# Antibody Fv variants against a secreted protein

The starting design is an antibody Fv that sits across several strands and loops of its target, a secreted protein, shown here possibly as a single domain.

Target: MLGAAAALALSVPGSAYAAEGVLVINGQTYEDPSGCYPVDWFPTSVANNTDAIAEVHSGPDCTGQVEWLVYPGETYHTETAQSVFIL

Starting design: VH: QVQLVESGGGVVRPGRSLRLSCAASGFTFSDHLMNWVRQAPGKGLEWVAYIYAGTGNAYYRDSVKGRFTISRDDSKNTLYLQMNSLRTEDTAVYYCARMFQKRSDGPVDIFGMDVWGLGTTVTVSS VL: DIVMTQSPLSLSVTPGEPASISCRSSQSLLFSEGLNILDWYLQKPGHSPQLLIYLGSNRFSGVPDRFSGSGSGTEYTLKISRVEAEDVGVYYCMQDLFIPPTFGQGTKLEIK

In silico complex, binder last:
Amino acid sequence: MLGAAAALALSVPGSAYAAEGVLVINGQTYEDPSGCYPVDWFPTSVANNTDAIAEVHSGPDCTGQVEWLVYPGETYHTETAQSVFIL
Amino acid sequence: QVQLVESGGGVVRPGRSLRLSCAASGFTFSDHLMNWVRQAPGKGLEWVAYIYAGTGNAYYRDSVKGRFTISRDDSKNTLYLQMNSLRTEDTAVYYCARMFQKRSDGPVDIFGMDVWGLGTTVTVSS
Amino acid sequence: DIVMTQSPLSLSVTPGEPASISCRSSQSLLFSEGLNILDWYLQKPGHSPQLLIYLGSNRFSGVPDRFSGSGSGTEYTLKISRVEAEDVGVYYCMQDLFIPPTFGQGTKLEIK
């Protein structure tokens, strides 16, 4: 039923916004990110160059406690995060 | 005591400029994302811009983009809003507000615009 | 932009009676399990806004326990179990999950 987020945003009345921009985790870039991204090694840098809050999790696969909410324009440093969630 | 004090408001004609200041005290200013929020007479709250610490990454509502510039001087604990090409629609009380996020001992971090200034009034009229 | 719609826009309440304010968003503000990026603010007459509820349901420091926030996804409610004279003012919901942060239109609460 639901296609890619871009198709939903473009083709359906009342369409949802998805994050636009670049999420950078330890130098790895994710353009127009959506969903859960792993943190593979430490120390971890999460730079949120998108238009949405990113959520840093202490567990893998966006489980565990929310460690921090990373605002657009923020770079967050951590030694404990295992994953990052963004809509 | 944590405090934000805005200044620089006034009455100006359309097309002119004003610079607002927000003096911060009682906290480590450089640790906080700072907002400008405005309120037109008899109307609701409207977010204008914010600026993150460090590199000074800044974001704006569309209607002010290209006309307004948010900036900060962390050595002076001061937030600024340079407002160019002012329009009658910019008439409002302008508040500065501190964004706060603190890791809680409980399950959820403390989060929000927890400190607001008293506001400074900008009137744009012919 | 995410549109935040409050209802009612105006509310008149007898002291000691409950009040309920609704806020609907044009898209979900549910960010993770149980975490809703939705705040409530009160602006008392002649004052600047003050934070009441953050992340959907958490009372800010010093906010009386008669205030509660609930809801998830696109529908949120602020409740006051027993309205007092000091609760008069305009209540705003706000989201900052996406830029630009947006407020509801406000709900004016008055004492009858």

Numbering is sequential along each chain. Binder residues are labelled heavy or light, and all others belong to the target.

Heavy CDR-H2 covers P72, G73 and E74, while CDR-H3 lies along the strand from E67 to L69. Residues from both chains surround Y71. Light CDR-L1 rests on a largely hydrophobic patch around I53, F85 and L87, and CDR-L3 pairs its backbone with those of D51 and I53. All structures and changes in binding here come from computation rather than experiment.

Each trial edits the incumbent, the best design so far, and is judged against it.

## 1. Light S32Y

Light S32, in CDR-L1, hydrogen-bonds to E55. The light S32Y mutant is predicted to bind less avidly than the incumbent. It cannot be placed reliably on the target, so its contacts are unknown. Tyrosine probably holds its hydroxyl too far out to replace serine's. The edit is dropped.

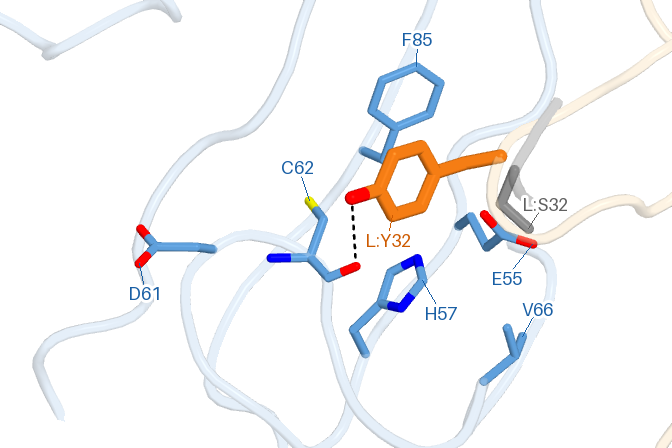
Light S32Y, with the old side chain in gray, the new one in orange, and target residues including E55, V66 and F85 in blue. These views use one predicted model apiece and draw its polar contacts as dashes; only those that persist from model to model count as bonds in the text.

## 2. Heavy R103Q

Heavy R103, in CDR-H3, lies against E67 and hydrogen-bonds to Y76. With heavy R103Q included, the binder is expected to track the incumbent closely. Glutamine keeps the E67 contact but lacks the Y76 bond and the positive charge, suggesting that neither contributes much. Arginine stays.

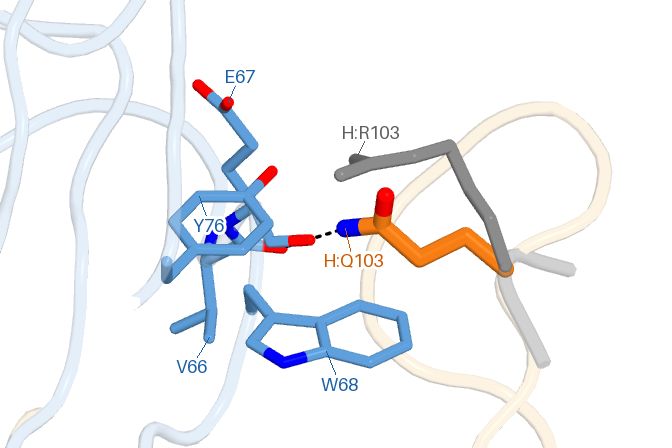
Heavy R103Q beside target V66, E67, W68 and Y76.

## 3. Heavy F111E

Heavy F111, in CDR-H3, rests its ring against L69 and Y71. With heavy F111E in place, predicted binding rises sharply. Glutamate gives up L69 but stays against Y71 and now hydrogen-bonds to it. A carboxylate is a good acceptor for a tyrosine hydroxyl, and that pairing appears to be worth more here than the nonpolar contact. This variant becomes the incumbent.

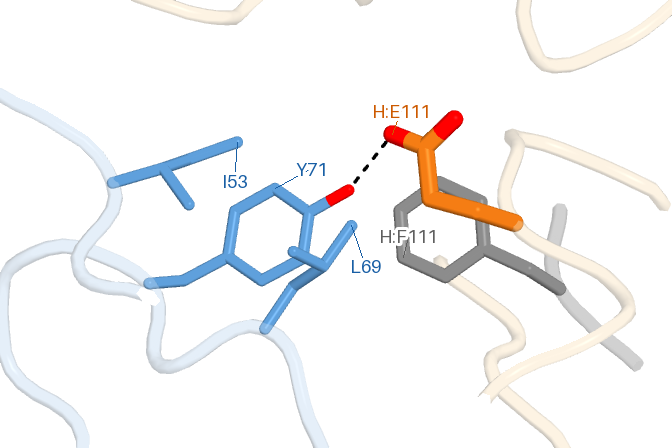
Heavy F111E with target I53, L69 and Y71.

## 4. Light L97Y

Light L97, in CDR-L3, forms a backbone-to-backbone hydrogen bond with I53 and touches L87. The light L97Y mutant is expected to bind far less avidly than the incumbent. No dependable model of the complex emerges. One possibility is that the larger, rigid ring does not fit beside L87 and disturbs the backbone pairing. Leucine is retained.

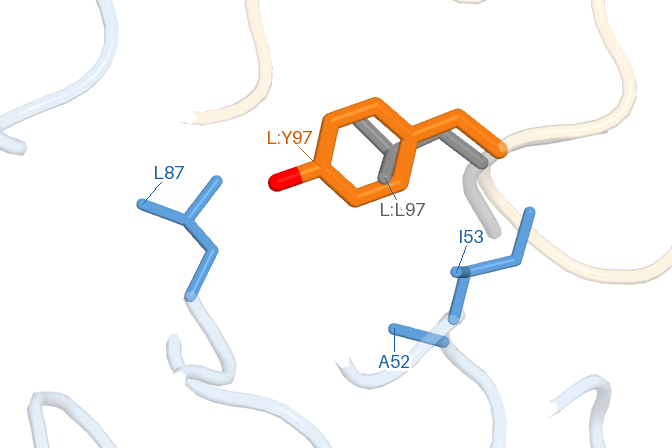
Light L97Y near target A52, I53 and L87.

## 5. Light F98M

Light F98, also in CDR-L3, nestles among Y17, A18, D51, A52 and L87 in the incumbent. As long as light F98M is included, the binder is predicted to underperform that design. Methionine reaches only Y17 and A52. In addition, light Q27 loses A16 and light F31 loses A54. The broad ring likely fills this site and steadies the neighbouring loop better than a flexible chain does, and it stays.

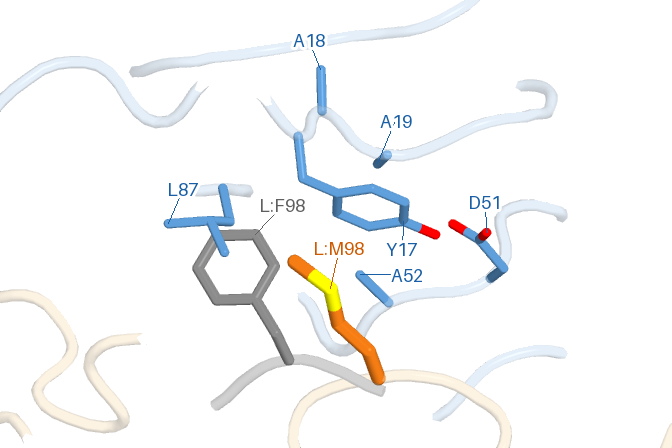
Light F98M among target Y17, A18, D51, A52 and L87.

## 6. Light F31L

Light F31, in CDR-L1, spreads over I53, A54, E55, L69, F85, I86 and L87. With light F31L in place, modelled binding rises. Leucine touches just I53, E55, F85 and L87, so the contacts alone do not explain the gain. A smaller hydrophobic side chain may settle onto the patch with less strain. The edit is carried forward with heavy F111E.

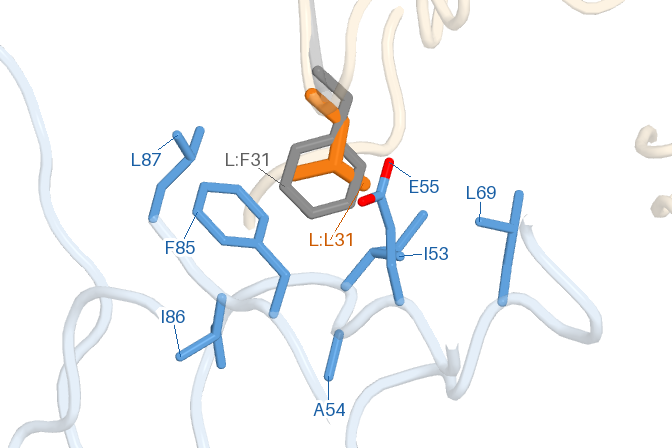
Light F31L with target residues including I53, E55, F85 and L87.

## 7. Heavy Y52R

Heavy Y52, in CDR-H2, lies over G73 and E74. The heavy Y52R mutant is predicted to bind much less avidly than the incumbent. Arginine keeps both contacts and adds a hydrogen bond to the G73 backbone, while heavy N57 stops packing against G73. These shifts hardly account for so large a loss. Confining a long, charged side chain here without a salt bridge to E74 may be costly. The edit is dropped.

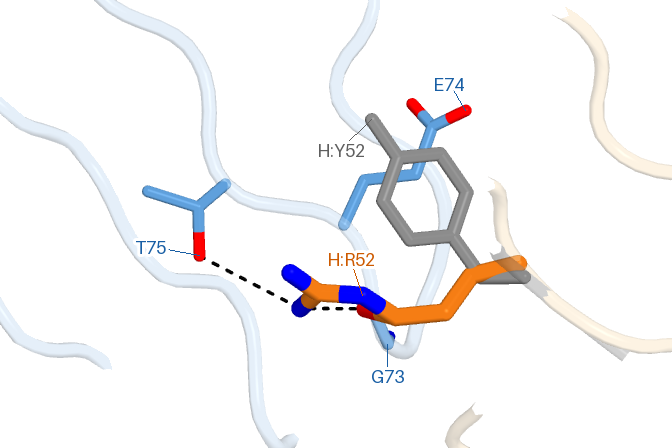
Heavy Y52R beside target G73, E74 and T75.

## 8. Light L30K

Light L30, in CDR-L1, only grazes L87. With light L30K included, computed binding stays close to the incumbent's. Lysine makes no lasting contact with the target, and its charge probably faces solvent. The incumbent is unchanged.

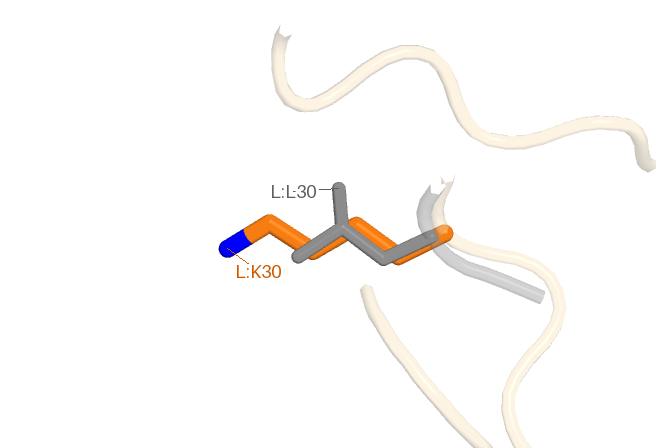
Light L30K, with no target residue near enough to be drawn.

## 9. Heavy Q101W

Heavy Q101, in CDR-H3, sits against W68 and L69 and hydrogen-bonds to the L69 backbone. With heavy Q101W in place, predicted binding falls steeply. Tryptophan touches W68 and Y71 but loses the bond to L69. Further along, heavy R103 loses its packing and salt bridge with E67, and heavy V108 its backbone bond with V66. The bulky indole seems to pry the loop off the target, so glutamine stays.

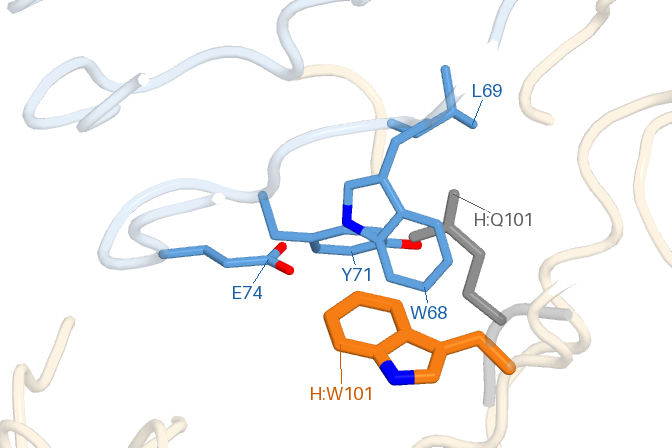
Heavy Q101W with target W68, L69, Y71 and E74.

## 10. Heavy Y52T

Heavy Y52 still covers G73 and E74 in the incumbent. The heavy Y52T mutant is expected to bind more avidly than that design. Threonine touches the same residues, leaving the gain unexplained by contacts. Taken with the arginine result, it suggests that a short, neutral side chain lets CDR-H2 sit more comfortably against the target backbone. The edit joins the incumbent.

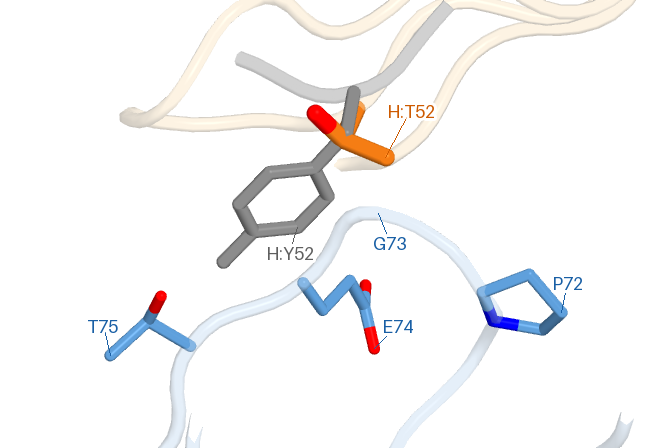
Heavy Y52T beside target P72, G73, E74 and T75.

## 11. Heavy Y59N

Heavy Y59, in CDR-H2, leans on P72 and G73 and hydrogen-bonds to the G73 backbone. A binder carrying heavy Y59N is predicted to track the incumbent closely. Asparagine bonds to the P72 backbone instead, which may offset the loss of the tyrosine's contacts. The edit is not kept.

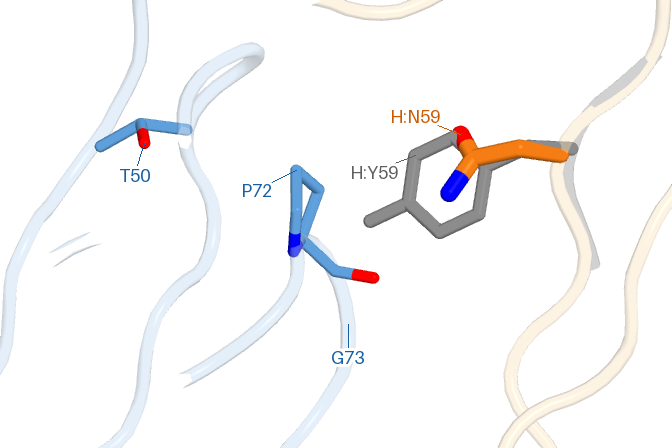
Heavy Y59N near target T50, P72 and G73.

## 12. Heavy R103K

Heavy R103 now rests against E67 and W68. With heavy R103K in place, modelled binding stays level. Lysine preserves the charge and touches only E67, so the W68 contact appears dispensable at this position. Arginine remains.

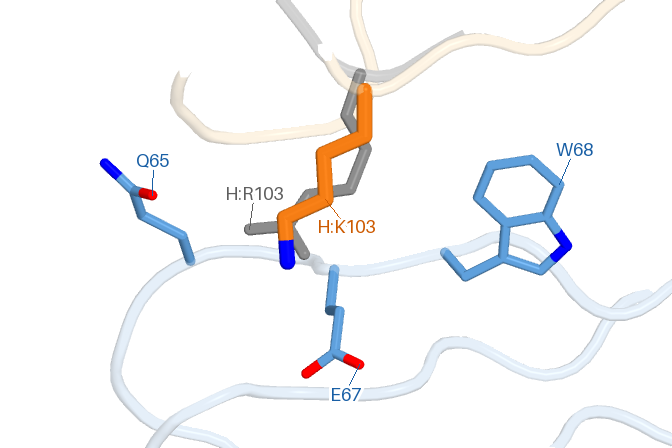
Heavy R103K with target Q65, E67 and W68.

## 13. Heavy G106R

Heavy G106, in CDR-H3, makes only glancing contact with Q65. The heavy G106R mutant is expected to bind much as the incumbent does. Arginine likewise just brushes Q65, and light S32 loses a backbone hydrogen bond to E55. The added side chain probably points mostly into solvent. Glycine stays.

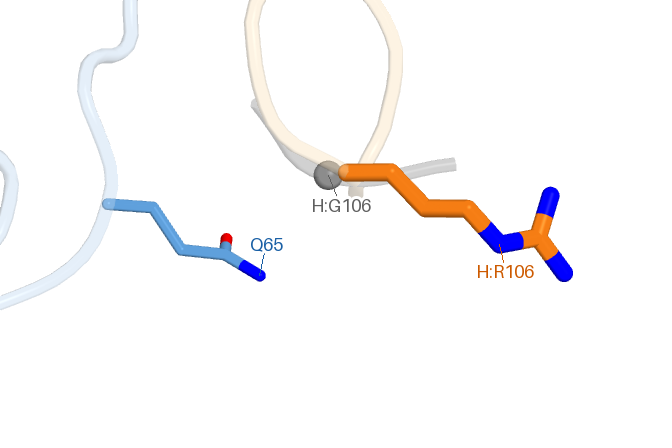
Heavy G106R near target Q65.

## 14. Heavy N57S

Heavy N57, in CDR-H2, touches G73 and hydrogen-bonds to its backbone. With heavy N57S included, the binder is predicted to keep pace with the incumbent. Serine reproduces both interactions, suggesting that either small polar residue serves. The incumbent stands.

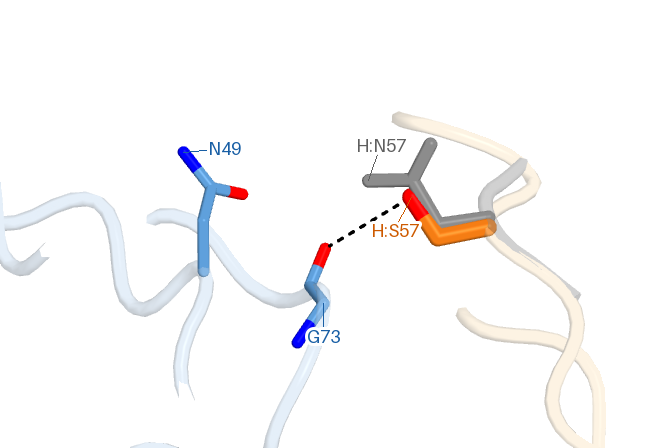
Heavy N57S with target N49 and G73.

## 15. Heavy P107Y

Heavy P107, in CDR-H3, sits against Q65. With heavy P107Y in place, computed binding holds steady. Tyrosine also meets Q65. Elsewhere, heavy R103 gains a hydrogen bond to Y76 and light L35 loses contact with E55, changes that may be minor or may cancel. Proline is retained.

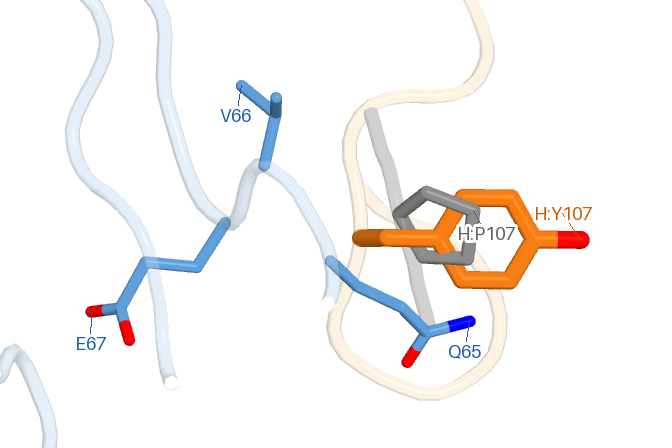
Heavy P107Y beside target Q65, V66 and E67.

## 16. Light L30I

Light L30 lies just within reach of L87. The light L30I mutant is predicted to bind about as avidly as the incumbent. Isoleucine's contact with L87 is equally faint, so moving the side chain's branch point likely changes little that the target meets. Leucine stays.

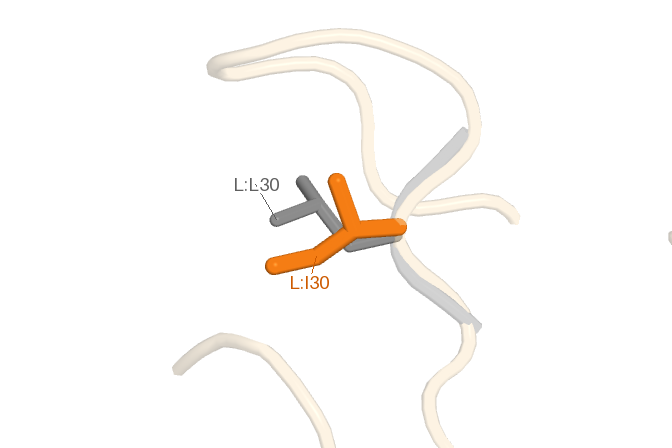
Light L30I, with no target residue close enough to appear.

## 17. Heavy R103Q

Heavy R103 touches E67 and W68 in the incumbent, which has changed since this edit was first tried. With heavy R103Q included, the binder is again expected to track the incumbent closely. Glutamine keeps both contacts, supporting the inference that a positive charge is unnecessary here despite the nearby E67. The edit is not carried forward.

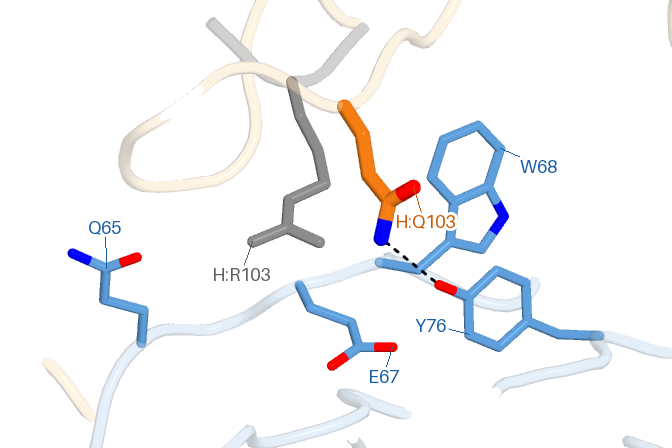
Heavy R103Q with target Q65, E67, W68 and Y76.

## The best design

The best design overall is heavy F111E + heavy Y52T + light F31L. It is predicted to bind far better than the start, and its interface is modelled with confidence.

Final design: VH: QVQLVESGGGVVRPGRSLRLSCAASGFTFSDHLMNWVRQAPGKGLEWVAYITAGTGNAYYRDSVKGRFTISRDDSKNTLYLQMNSLRTEDTAVYYCARMFQKRSDGPVDIEGMDVWGLGTTVTVSS VL: DIVMTQSPLSLSVTPGEPASISCRSSQSLLLSEGLNILDWYLQKPGHSPQLLIYLGSNRFSGVPDRFSGSGSGTEYTLKISRVEAEDVGVYYCMQDLFIPPTFGQGTKLEIK

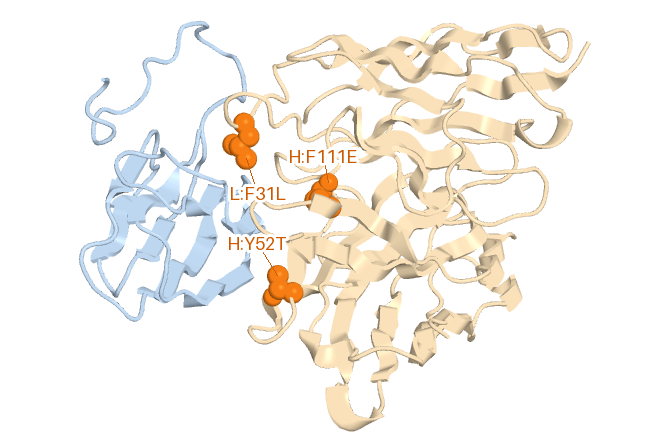
The whole final complex, with the target in pale blue, the binder in pale orange and the side chains that differ from the start as orange spheres.

## What this target wants from a binder

On the heavy chain, the predictions favor well-placed polar side chains. Glutamate at heavy 111 accepts a hydrogen bond from Y71, which also bonds to light D96. Glutamine at heavy 101 engages the L69 backbone and appears to keep CDR-H3 seated. Over G73 and E74, compact threonine at heavy 52 is preferred to tyrosine or arginine.

On the light chain, they favor hydrophobic residues sized to each site: leucine at light 31 against I53, F85 and L87, leucine at light 97, and a phenyl ring at light 98 between Y17 and L87. Light 32 suits a small hydrogen-bond donor for E55.

The edits to avoid, as modelled, are bulky aromatics at heavy 101, light 32 and light 97, arginine at heavy 52, and methionine at light 98. Heavy 57, 59, 103, 106 and 107 and light 30 tolerate the substitutions tried, without predicted gain.